# Shaping a nanobody against a RelE/ParE family toxin

An aspartate sits on one helix of the target, with two leucines and a glutamate close by, forming a patch that is part acidic and part greasy. The target is a type II toxin-antitoxin system RelE/ParE family toxin from Gemmataceae, possibly a single domain of it, and the binder is a 114-residue nanobody. Every structure and outcome here comes from prediction, and no binding was measured.

Target: MAPERTIHKSEVATADLTELADHFLERAGPAVALRFLDAAEHAFEQLVAMPRIGAVLGLDELPYEDIRRWQIDGFGRLMILYREVADGVEVIRVLHAARDIPAVLRTVPA

Starting nanobody: QVQLVESGGGLVQAGGSLRLSCAASGSIANVKSLGWYRQAPGKQRELVAAIYRDMPAMYADSVKGRFTLSRDNAKNTVYLQMNSLKPEDTAVYYCNVRKGEDYWGQGTQVTVSS

This is the structural model for those sequences.
């Protein structure tokens, strides 16, 4: 059996998810936090099934030319920054759309 | 398919403790989430506590510090330890497990007298 396409989450993306879940838990309670985690997992499943579904972010700056964005259903201000890789997708960040994307990307380790 | 059977409910005085158990007919080791909801008469069902995957348990503000959600994967059992019970905790408590589909128990009554 050949391996299926895989979702790879960076250490920073995993921290982003934990921080967002904690935020929703504190602000809106466990039902909203649970719904966020479910929605995020669903979004990751969409990306692994269709790696090119997200729009190219459109930065002219290397190494960010191939970064795509995808929205989390039900949490429209949150986006996933990711790229297609040989065996699936690499999730780079999960963050609020209002943040300065180029600045945030420069803080991600190479 | 998973069947869930709650037990441990009953009548208790305010300030008392109860431990609810939820026995599952199948493995709970690889479930998406598990936890407890409650429904008081005339109110909508509300989430009390949940564990998503391997993350720490999450609690409603109204029970935080008093209730503890835990599980024993070897026994396929979910627990809710309820301490410092208040009359406002009076409700039917439902176990929930998500493993592809949602599974619900029939509920166990908790009544807290003043």
């Amino acid at each position: 059996m050949a391996p299926e396409r895989t979702i790879h989450k960076s250490e920073v993306a995993t921290a982003d998810l934990t921080e967002l879940a904690d935020h929703f838990l504190e602000r809106a309670g466990p039902a909203v936090a649970l719904r966020f985690l479910d929605a995020a997992e669903h979004a990751f499943e969409q990306l692994v099934a269709m790696p090119r579904i997200g729009a190219v972010l459109g930065l002219d700056e290397l190494p960010y030319e191939d970064i795509r964005r995808w929205q989390i259903d039900g949490f429209g201000r949150l986006m996933i920054l990711y790229r297609e890789v040989a065996d699936g997708v690499e999730v780079i960040r999960v963050l609020h759309a209002a943040r300065d994307i180029p600045a945030v990307l420069r803080t991600v380790p190479a | 398919q998973v069947q869930l059977v709650e037990s441990g409910g009953g009548l208790v005085q305010a300030g008392g403790s109860l431990r609810l158990s939820c026995a599952a007919s199948g493995s709970i080791a690889n479930v998406k989430s598990l936890g407890w909801y409650r429904q008081a008469p005339g109110k909508q069902r509300e989430l009390v506590a949940a564990i998503y995957r391997d993350m720490p348990a999450m609690y409603a503000d109204s029970v935080k510090g008093r209730f503890t959600l835990s599980r024993d994967n070897a026994k396929n059992t979910v627990y809710l330890q309820m301490n410092s019970l208040k009359p406002e905790d009076t409700a039917v408590y439902y176990c929930n497990v998500r493993k592809g589909e949602d599974y619900w128990g029939q509920g166990t009554q908790v009544t807290v007298s003043s």

Residues are numbered sequentially along each chain, without an antibody numbering scheme. All mutations are in the binder. Each mutant is built on, and compared with, the best design so far, called the reference.

At the start, the binder's Lys32 (CDR1) and Arg98 (CDR3) form salt bridges with target Asp38, and its Arg53 (CDR2) forms one with target Glu41. Binder Leu47, Tyr52, Met55 and Met58 supply the packing.

## 1. D54E

What does D54E do to a CDR2 aspartate that has no steady contact with the target?

Predicted binding is essentially unchanged, and the reference stays. The longer glutamate finds no lasting partner either.

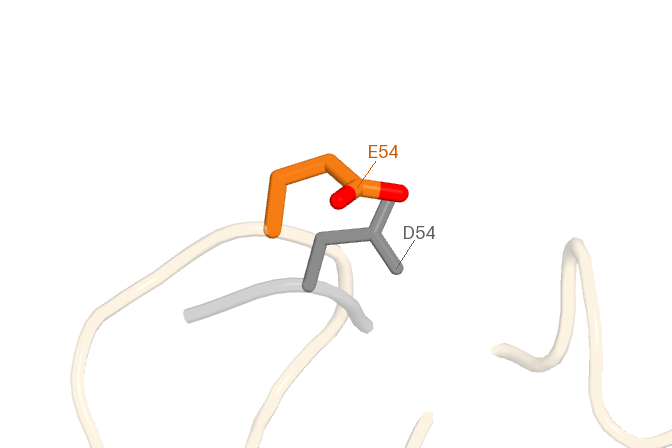
D54E is shown with no target residue near enough to draw; close-ups have the old side chain in gray, the new in orange and target residues in blue. Only one of the repeated predictions is pictured each time, with dashes for its possible hydrogen bonds; some don't hold up in repeat predictions, and the text doesn't count them.

## 2. R98E

Binder Arg98 pairs with target Asp38. What follows when R98E reverses its charge?

Computed binding goes down sharply, and no reliable pose emerges. Replacing an attraction with two facing acids is the likely cause.

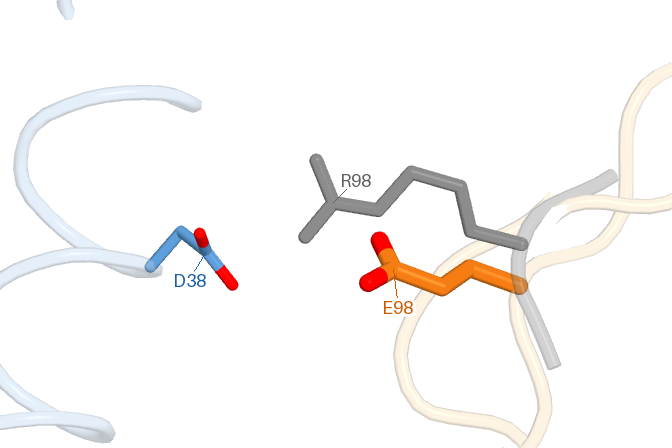
R98E is shown with target Asp38.

## 3. Y59L

Tyr59 in CDR2 only grazes target Leu25 and Pro30. How does Y59L fare?

It comes out ahead in the prediction, and Leu59 joins the reference. The leucine grazes the same two residues, so the contacts do not explain the gain.

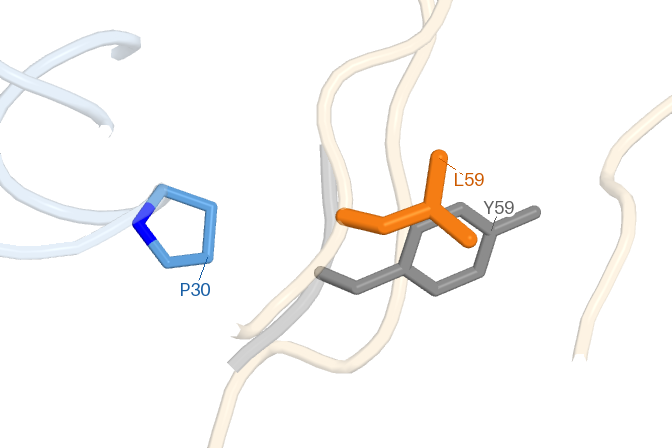
Y59L is shown with target Pro30.

## 4. M58F

Met58 in CDR2 rests against target Leu25, Leu34 and Leu37. What does M58F bring to this patch?

Predicted binding is much weaker, with no dependable pose. Both side chains are hydrophobic, but a rigid ring probably cannot settle among the leucines as flexible methionine does.

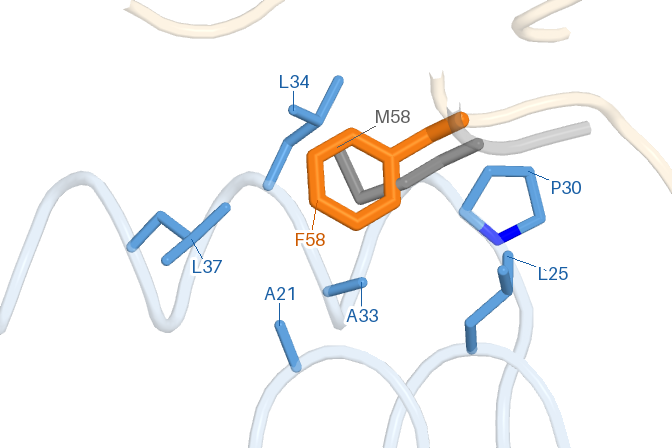
M58F is shown with target Ala21, Leu25, Pro30, Ala33, Leu34 and Leu37.

## 5. D102E

Asp102 in CDR3 makes no lasting target contact. What is the effect of D102E?

Computed binding goes up, and Glu102 is carried forward. It also lacks a steady partner, and binder Tyr52 stops packing on target Asp38; neither observation accounts for the improvement.

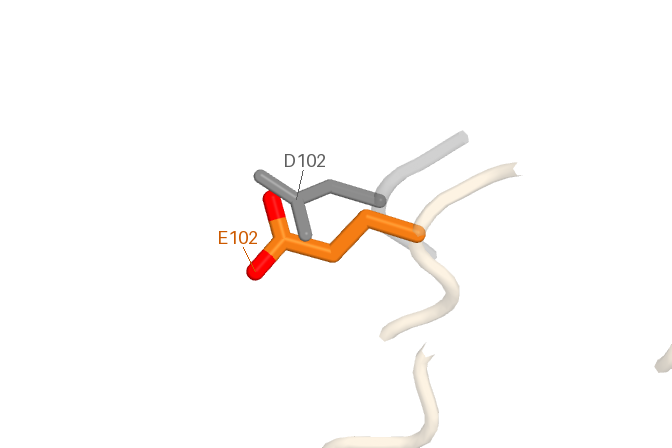
D102E is shown with no target residue near enough to draw.

## 6. L59M and R98L

Binder Leu59 brushes target Leu25 and Pro30, while Arg98 pairs with target Asp38. What happens with L59M and R98L together?

The mutant underperforms badly in silico and cannot be placed with confidence. Losing the salt bridge is a plausible cause, though the two mutations cannot be separated.

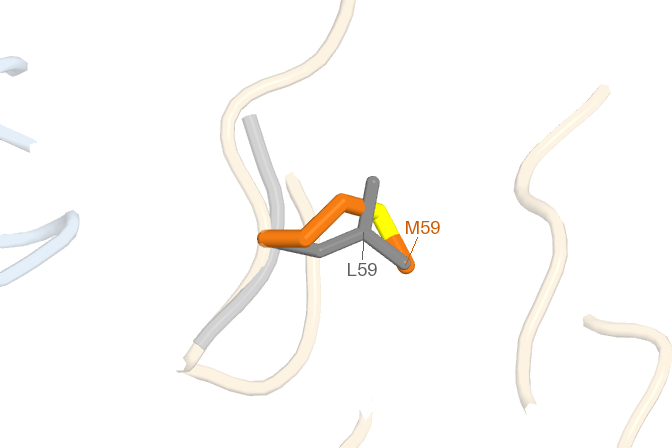
L59M is shown with the mutant laid onto the earlier design's pose and no target residue near enough to draw.

## 7. S33D

Ser33 in CDR1 lightly touches target Leu34. How does S33D behave?

It comes out far behind in the prediction. Asp33 packs on Leu34 but also lies near target Asp38, where repulsion may outweigh the added contact.

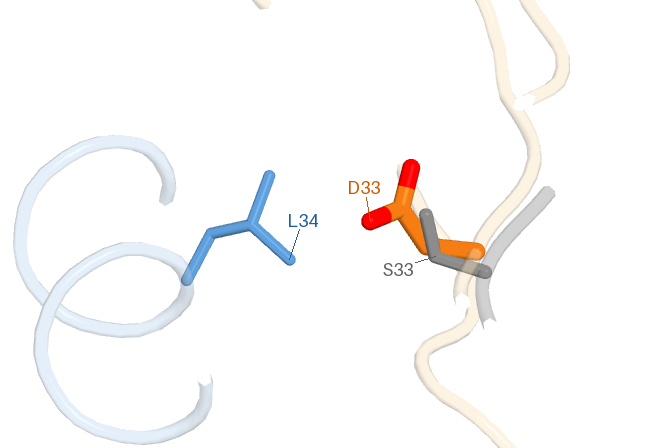
S33D is shown with target Leu34.

## 8. K32N

Binder Lys32 is the other salt-bridge partner of target Asp38. What does the neutral side chain of K32N do?

Predicted binding is weaker. Asn32 hydrogen-bonds to target Glu41, and binder Tyr52 packs on Asp38 again, but these apparently do not replace the charge pair.

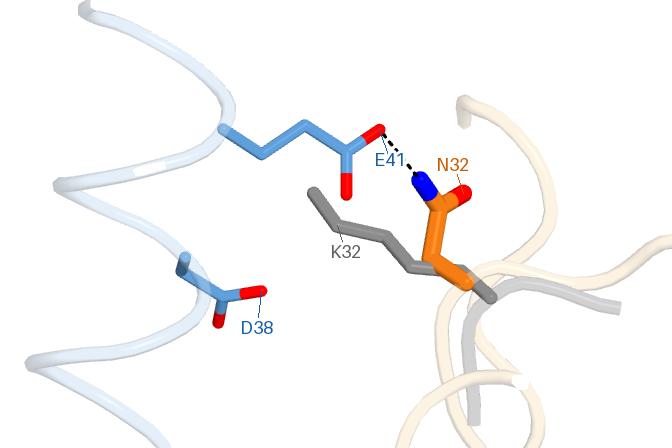
K32N is shown with target Asp38 and Glu41.

## 9. L59W and R98D

What if L59W enlarges the residue grazing target Leu25 and Pro30, while R98D makes the partner of target Asp38 acidic?

Computed binding goes down steeply. Trp59 just reaches Leu25, and Asp98 has no steady contact. Binder Tyr37 and Leu47 gain packing on target Pro30 and Leu25, respectively. Binder Tyr52 trades its hydrogen bonds to target Leu37 and Glu41 for one to Asp38, and Arg53 loses its salt bridge to Glu41. The charge reversal is suspect, given R98E, but Trp59 may contribute.

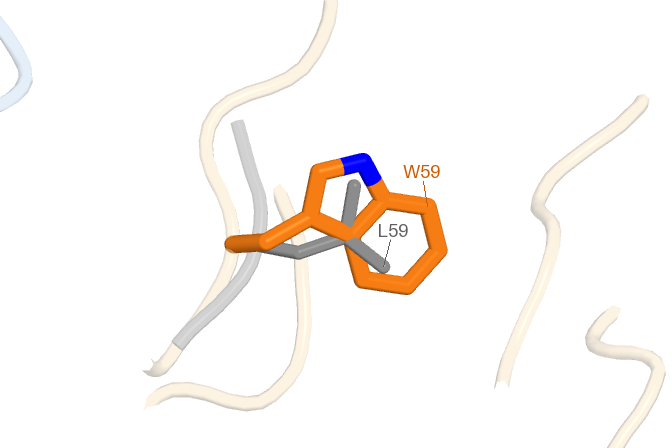
L59W is shown with the old binder laid onto the new pose and no target residue near enough to draw.

## 10. L59V

Binder Leu59 barely meets target Leu25 and Pro30. How does the shorter side chain of L59V compare?

The mutant underperforms in silico. Valine makes the same faint contacts, leaving the preference for leucine over both valine and tyrosine unexplained.

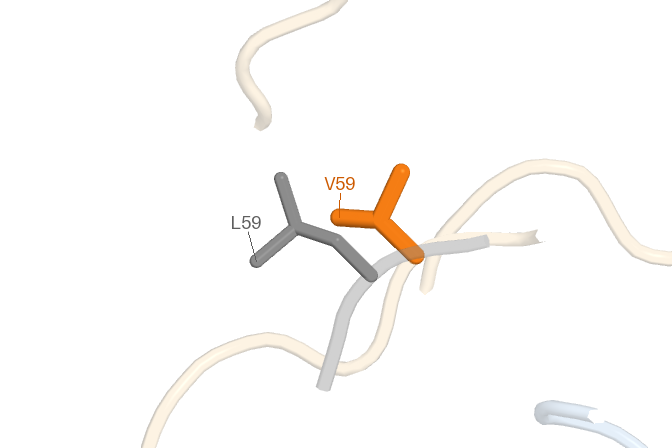
L59V is shown with no target residue near enough to draw.

## 11. R98F

What happens when R98F puts an aromatic ring in place of the arginine paired with target Asp38?

Predicted binding is far weaker. Phe98 holds no steady contact, although binder Tyr52 regains its packing on Asp38. Even without an opposing charge, losing the salt bridge appears costly.

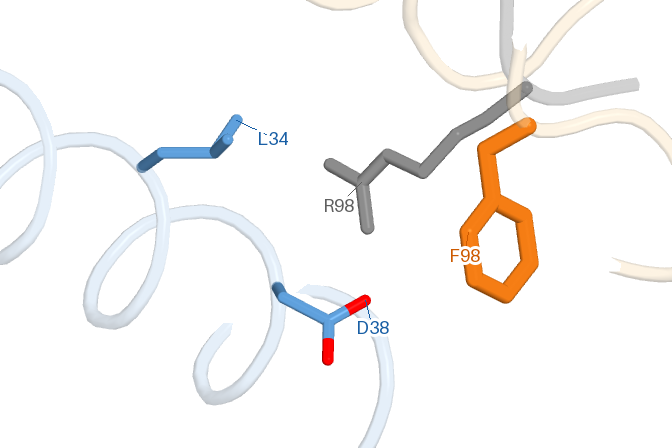
R98F is shown with target Leu34 and Asp38.

## 12. R98H

And if R98H replaces that same partner of target Asp38 with a polar ring?

This mutant comes out behind in the prediction, though by less than the earlier replacements here. His98 has no lasting contact, and binder Tyr52 again packs on Asp38. Shorter and mostly uncharged, histidine probably cannot reproduce the salt bridge.

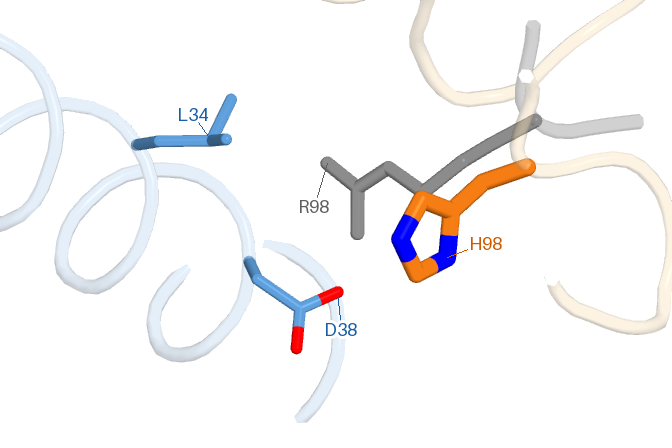
R98H is shown with target Leu34 and Asp38.

## 13. R53G

Binder Arg53 forms a salt bridge with target Glu41. What comes of removing its side chain with R53G?

Computed binding goes down by a wide margin. Gly53 has no steady contact, while binder Tyr52 gains a hydrogen bond to target Asp38. The lost charge pair probably matters, and glycine may also loosen CDR2.

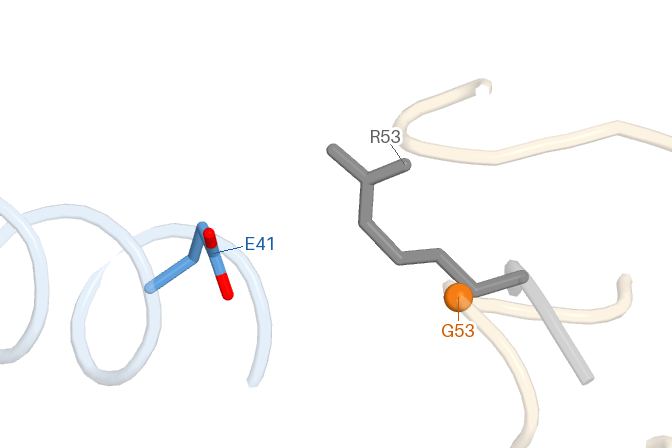
R53G is shown with target Glu41.

## 14. K32E and R53Y

Binder Lys32 and Arg53 pair with target Asp38 and Glu41, respectively. How does the combination of K32E and R53Y fare?

It underperforms severely in silico and yields no trustworthy pose. Two positive charges vanish and an acid is added opposite an acidic helix, a likely mismatch, though each mutation's share is unknown.

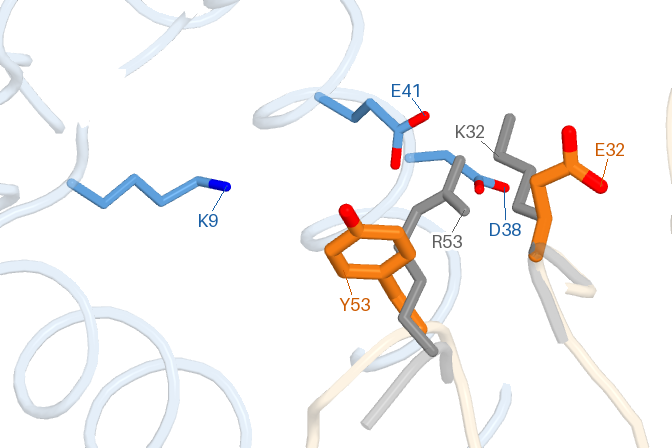
K32E and R53Y are shown with target Lys9, Asp38 and Glu41, with the mutant laid onto the earlier design's pose.

## 15. S33G

Binder Ser33 just brushes target Leu34. What does S33G do?

Predicted binding is much weaker. Gly33 keeps no steady contact, and binder Tyr52 picks up a hydrogen bond to target Asp38. So small a contact hardly explains the drop. Since both aspartate and glycine fall behind, serine may also help shape the loop.

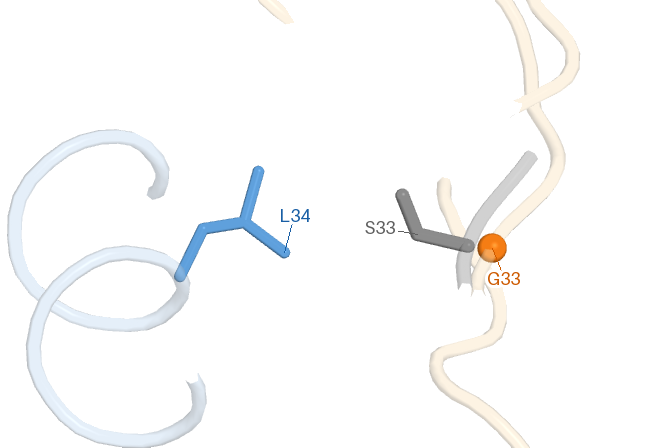
S33G is shown with target Leu34.

## 16. Y52G and D54E

Binder Tyr52 packs on target Leu34 and Leu37 and hydrogen-bonds to Glu41 and the Leu37 backbone, while binder Asp54 has no steady partner. What results from Y52G with D54E?

The pair comes out ahead in the prediction, and both mutations enter the reference. The pose shifts, leaving Gly52 only grazing Leu37 and Glu41. Binder Glu54 now packs on target Ile7 and Phe44, makes backbone hydrogen bonds with Lys9 and Glu41, and forms a salt bridge with Lys9.

Elsewhere, binder Ser33 gains packing on target Leu37, Leu47 packs on target Leu25, and Arg53 makes a backbone hydrogen bond with Glu41. Binder Lys32 loses its salt bridge to target Asp38, and Ala60 leaves target Pro30.

Removing the ring may let CDR2 settle where the glutamate can reach the target's strand. D54E alone made no difference in the starting design, but Y52G is never tested alone, so the credit belongs to the pair.

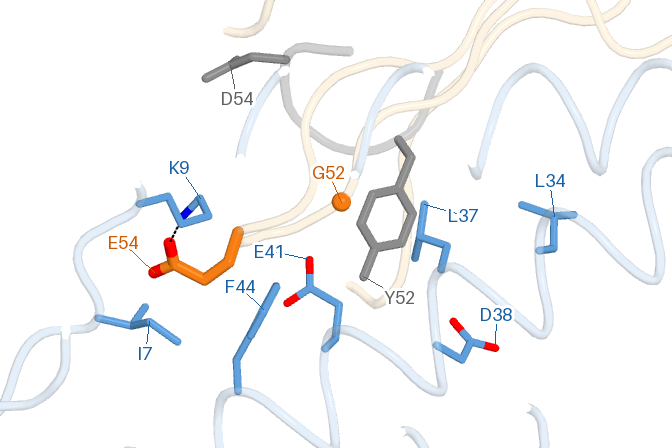
Y52G and D54E are shown with target Ile7, Lys9, Leu34, Leu37, Asp38, Glu41 and Phe44.

## 17. R98W

In the new pose, binder Arg98 packs on target Leu34 and still pairs with Asp38. What is the effect of R98W?

Computed binding goes down drastically, and no convincing pose is found. Tryptophan offers bulk without charge, suggesting that the salt bridge matters in this pose too.

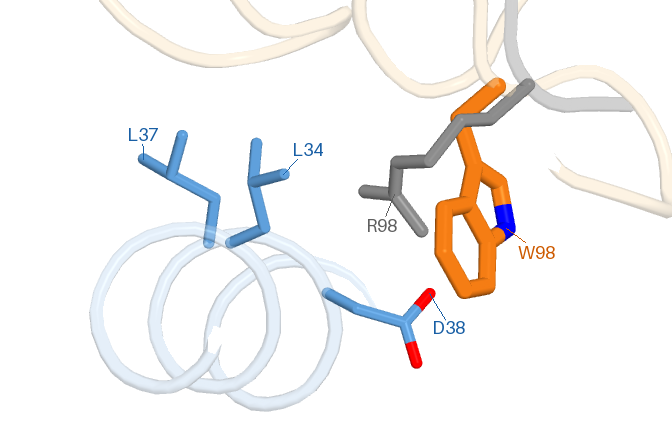
R98W is shown with target Leu34, Leu37 and Asp38.

## 18. S33D

Binder Ser33 now rests on target Leu37. How does S33D behave in this setting?

Predicted binding is weaker, by less than before. Asp33 keeps the Leu37 contact but again lies near target Asp38, and binder Arg98 stops packing on target Leu34. Repulsion probably adds to the cost of losing serine.

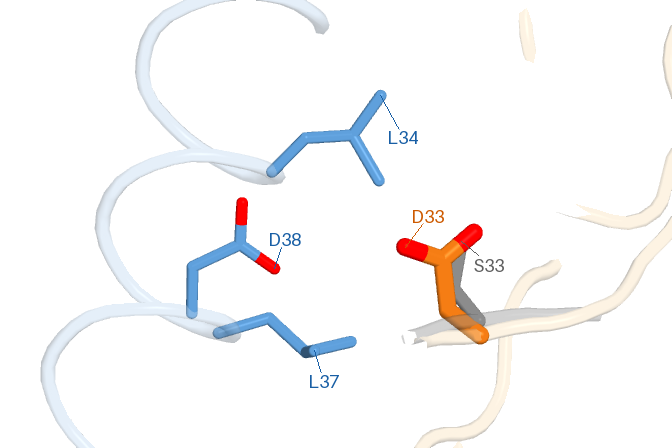
S33D is shown with target Leu34, Leu37 and Asp38.

## 19. E54H and M55G

Binder Glu54 pairs with target Lys9 and packs on Ile7 and Phe44. Binder Met55 nestles among target Leu17, Phe36, Leu37, Ala40, Glu41 and Phe44, with a backbone hydrogen bond to Glu41. What do E54H and M55G do together?

The mutant comes out far behind in the prediction. His54 keeps the backbone hydrogen bonds to Lys9 and Glu41, and both packs on and hydrogen-bonds to Glu41, but the salt bridge is gone. Gly55 only skims Lys9 and Glu41. Binder Met58 gains target Leu34, while Ser33 loses target Leu37. The emptied pocket and the broken charge pair are both plausible causes.

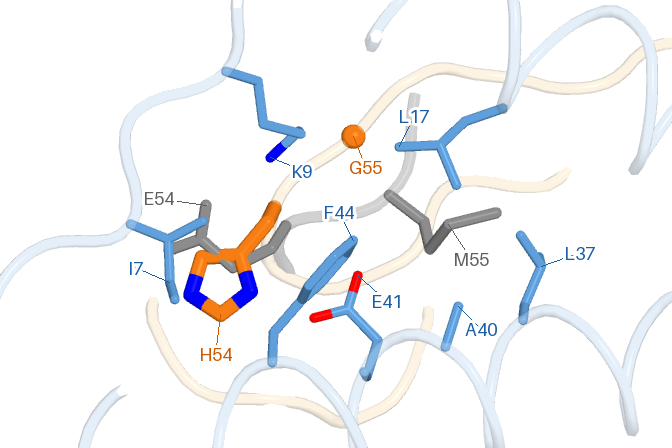
E54H and M55G are shown with target Ile7, Lys9, Leu17, Leu37, Ala40, Glu41 and Phe44.

## The best design

Mutant 16 is the best overall, carrying Y52G, D54E, Y59L and D102E. Its predicted binding is far stronger than that of the starting nanobody, and its interface is modelled with confidence.

Final nanobody: QVQLVESGGGLVQAGGSLRLSCAASGSIANVKSLGWYRQAPGKQRELVAAIGREMPAMLADSVKGRFTLSRDNAKNTVYLQMNSLKPEDTAVYYCNVRKGEEYWGQGTQVTVSS

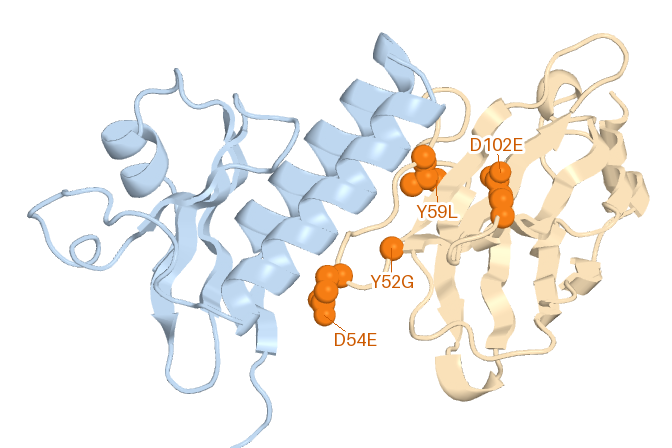
The whole final complex shows the target in pale blue, the binder in pale orange and the side chains that differ from the start as orange spheres.

## What this target wants

The predictions favor positive charge facing the target's acidic helix. Binder Arg98 pairs with target Asp38, and every mutant replacing it falls behind. Binder Arg53 is favored over glycine in the earlier pose and pairs with target Glu45 in the final one.

They also favor a CDR2 that lies against the target's hydrophobic surface. Binder Met55 fills the pocket around target Leu17, Phe36 and Phe44, Pro56 rests on target Thr14, Leu17 and Thr18, and Met58 covers target Ala21, Leu25, Ala33 and Leu37. Glycine at binder position 52 together with glutamate at 54 brings a salt bridge to target Lys9.

At the edges, the predictions prefer binder Ser33, along with Leu59 and Glu102, although contacts do not explain the advantage of those last two. The final model also has binder Leu47 on target Leu25 and Pro30, Leu59 making a backbone hydrogen bond with target Asp22, and Lys64 pairing with Asp22. Binder Asp61 sits near the like-charged target Glu26, a possible strain that remains untested.

The predictions argue against acids near target Asp38, rings in place of binder Arg98, phenylalanine at binder position 58, glycine at 33 or 53, and giving up Glu54 and Met55 together.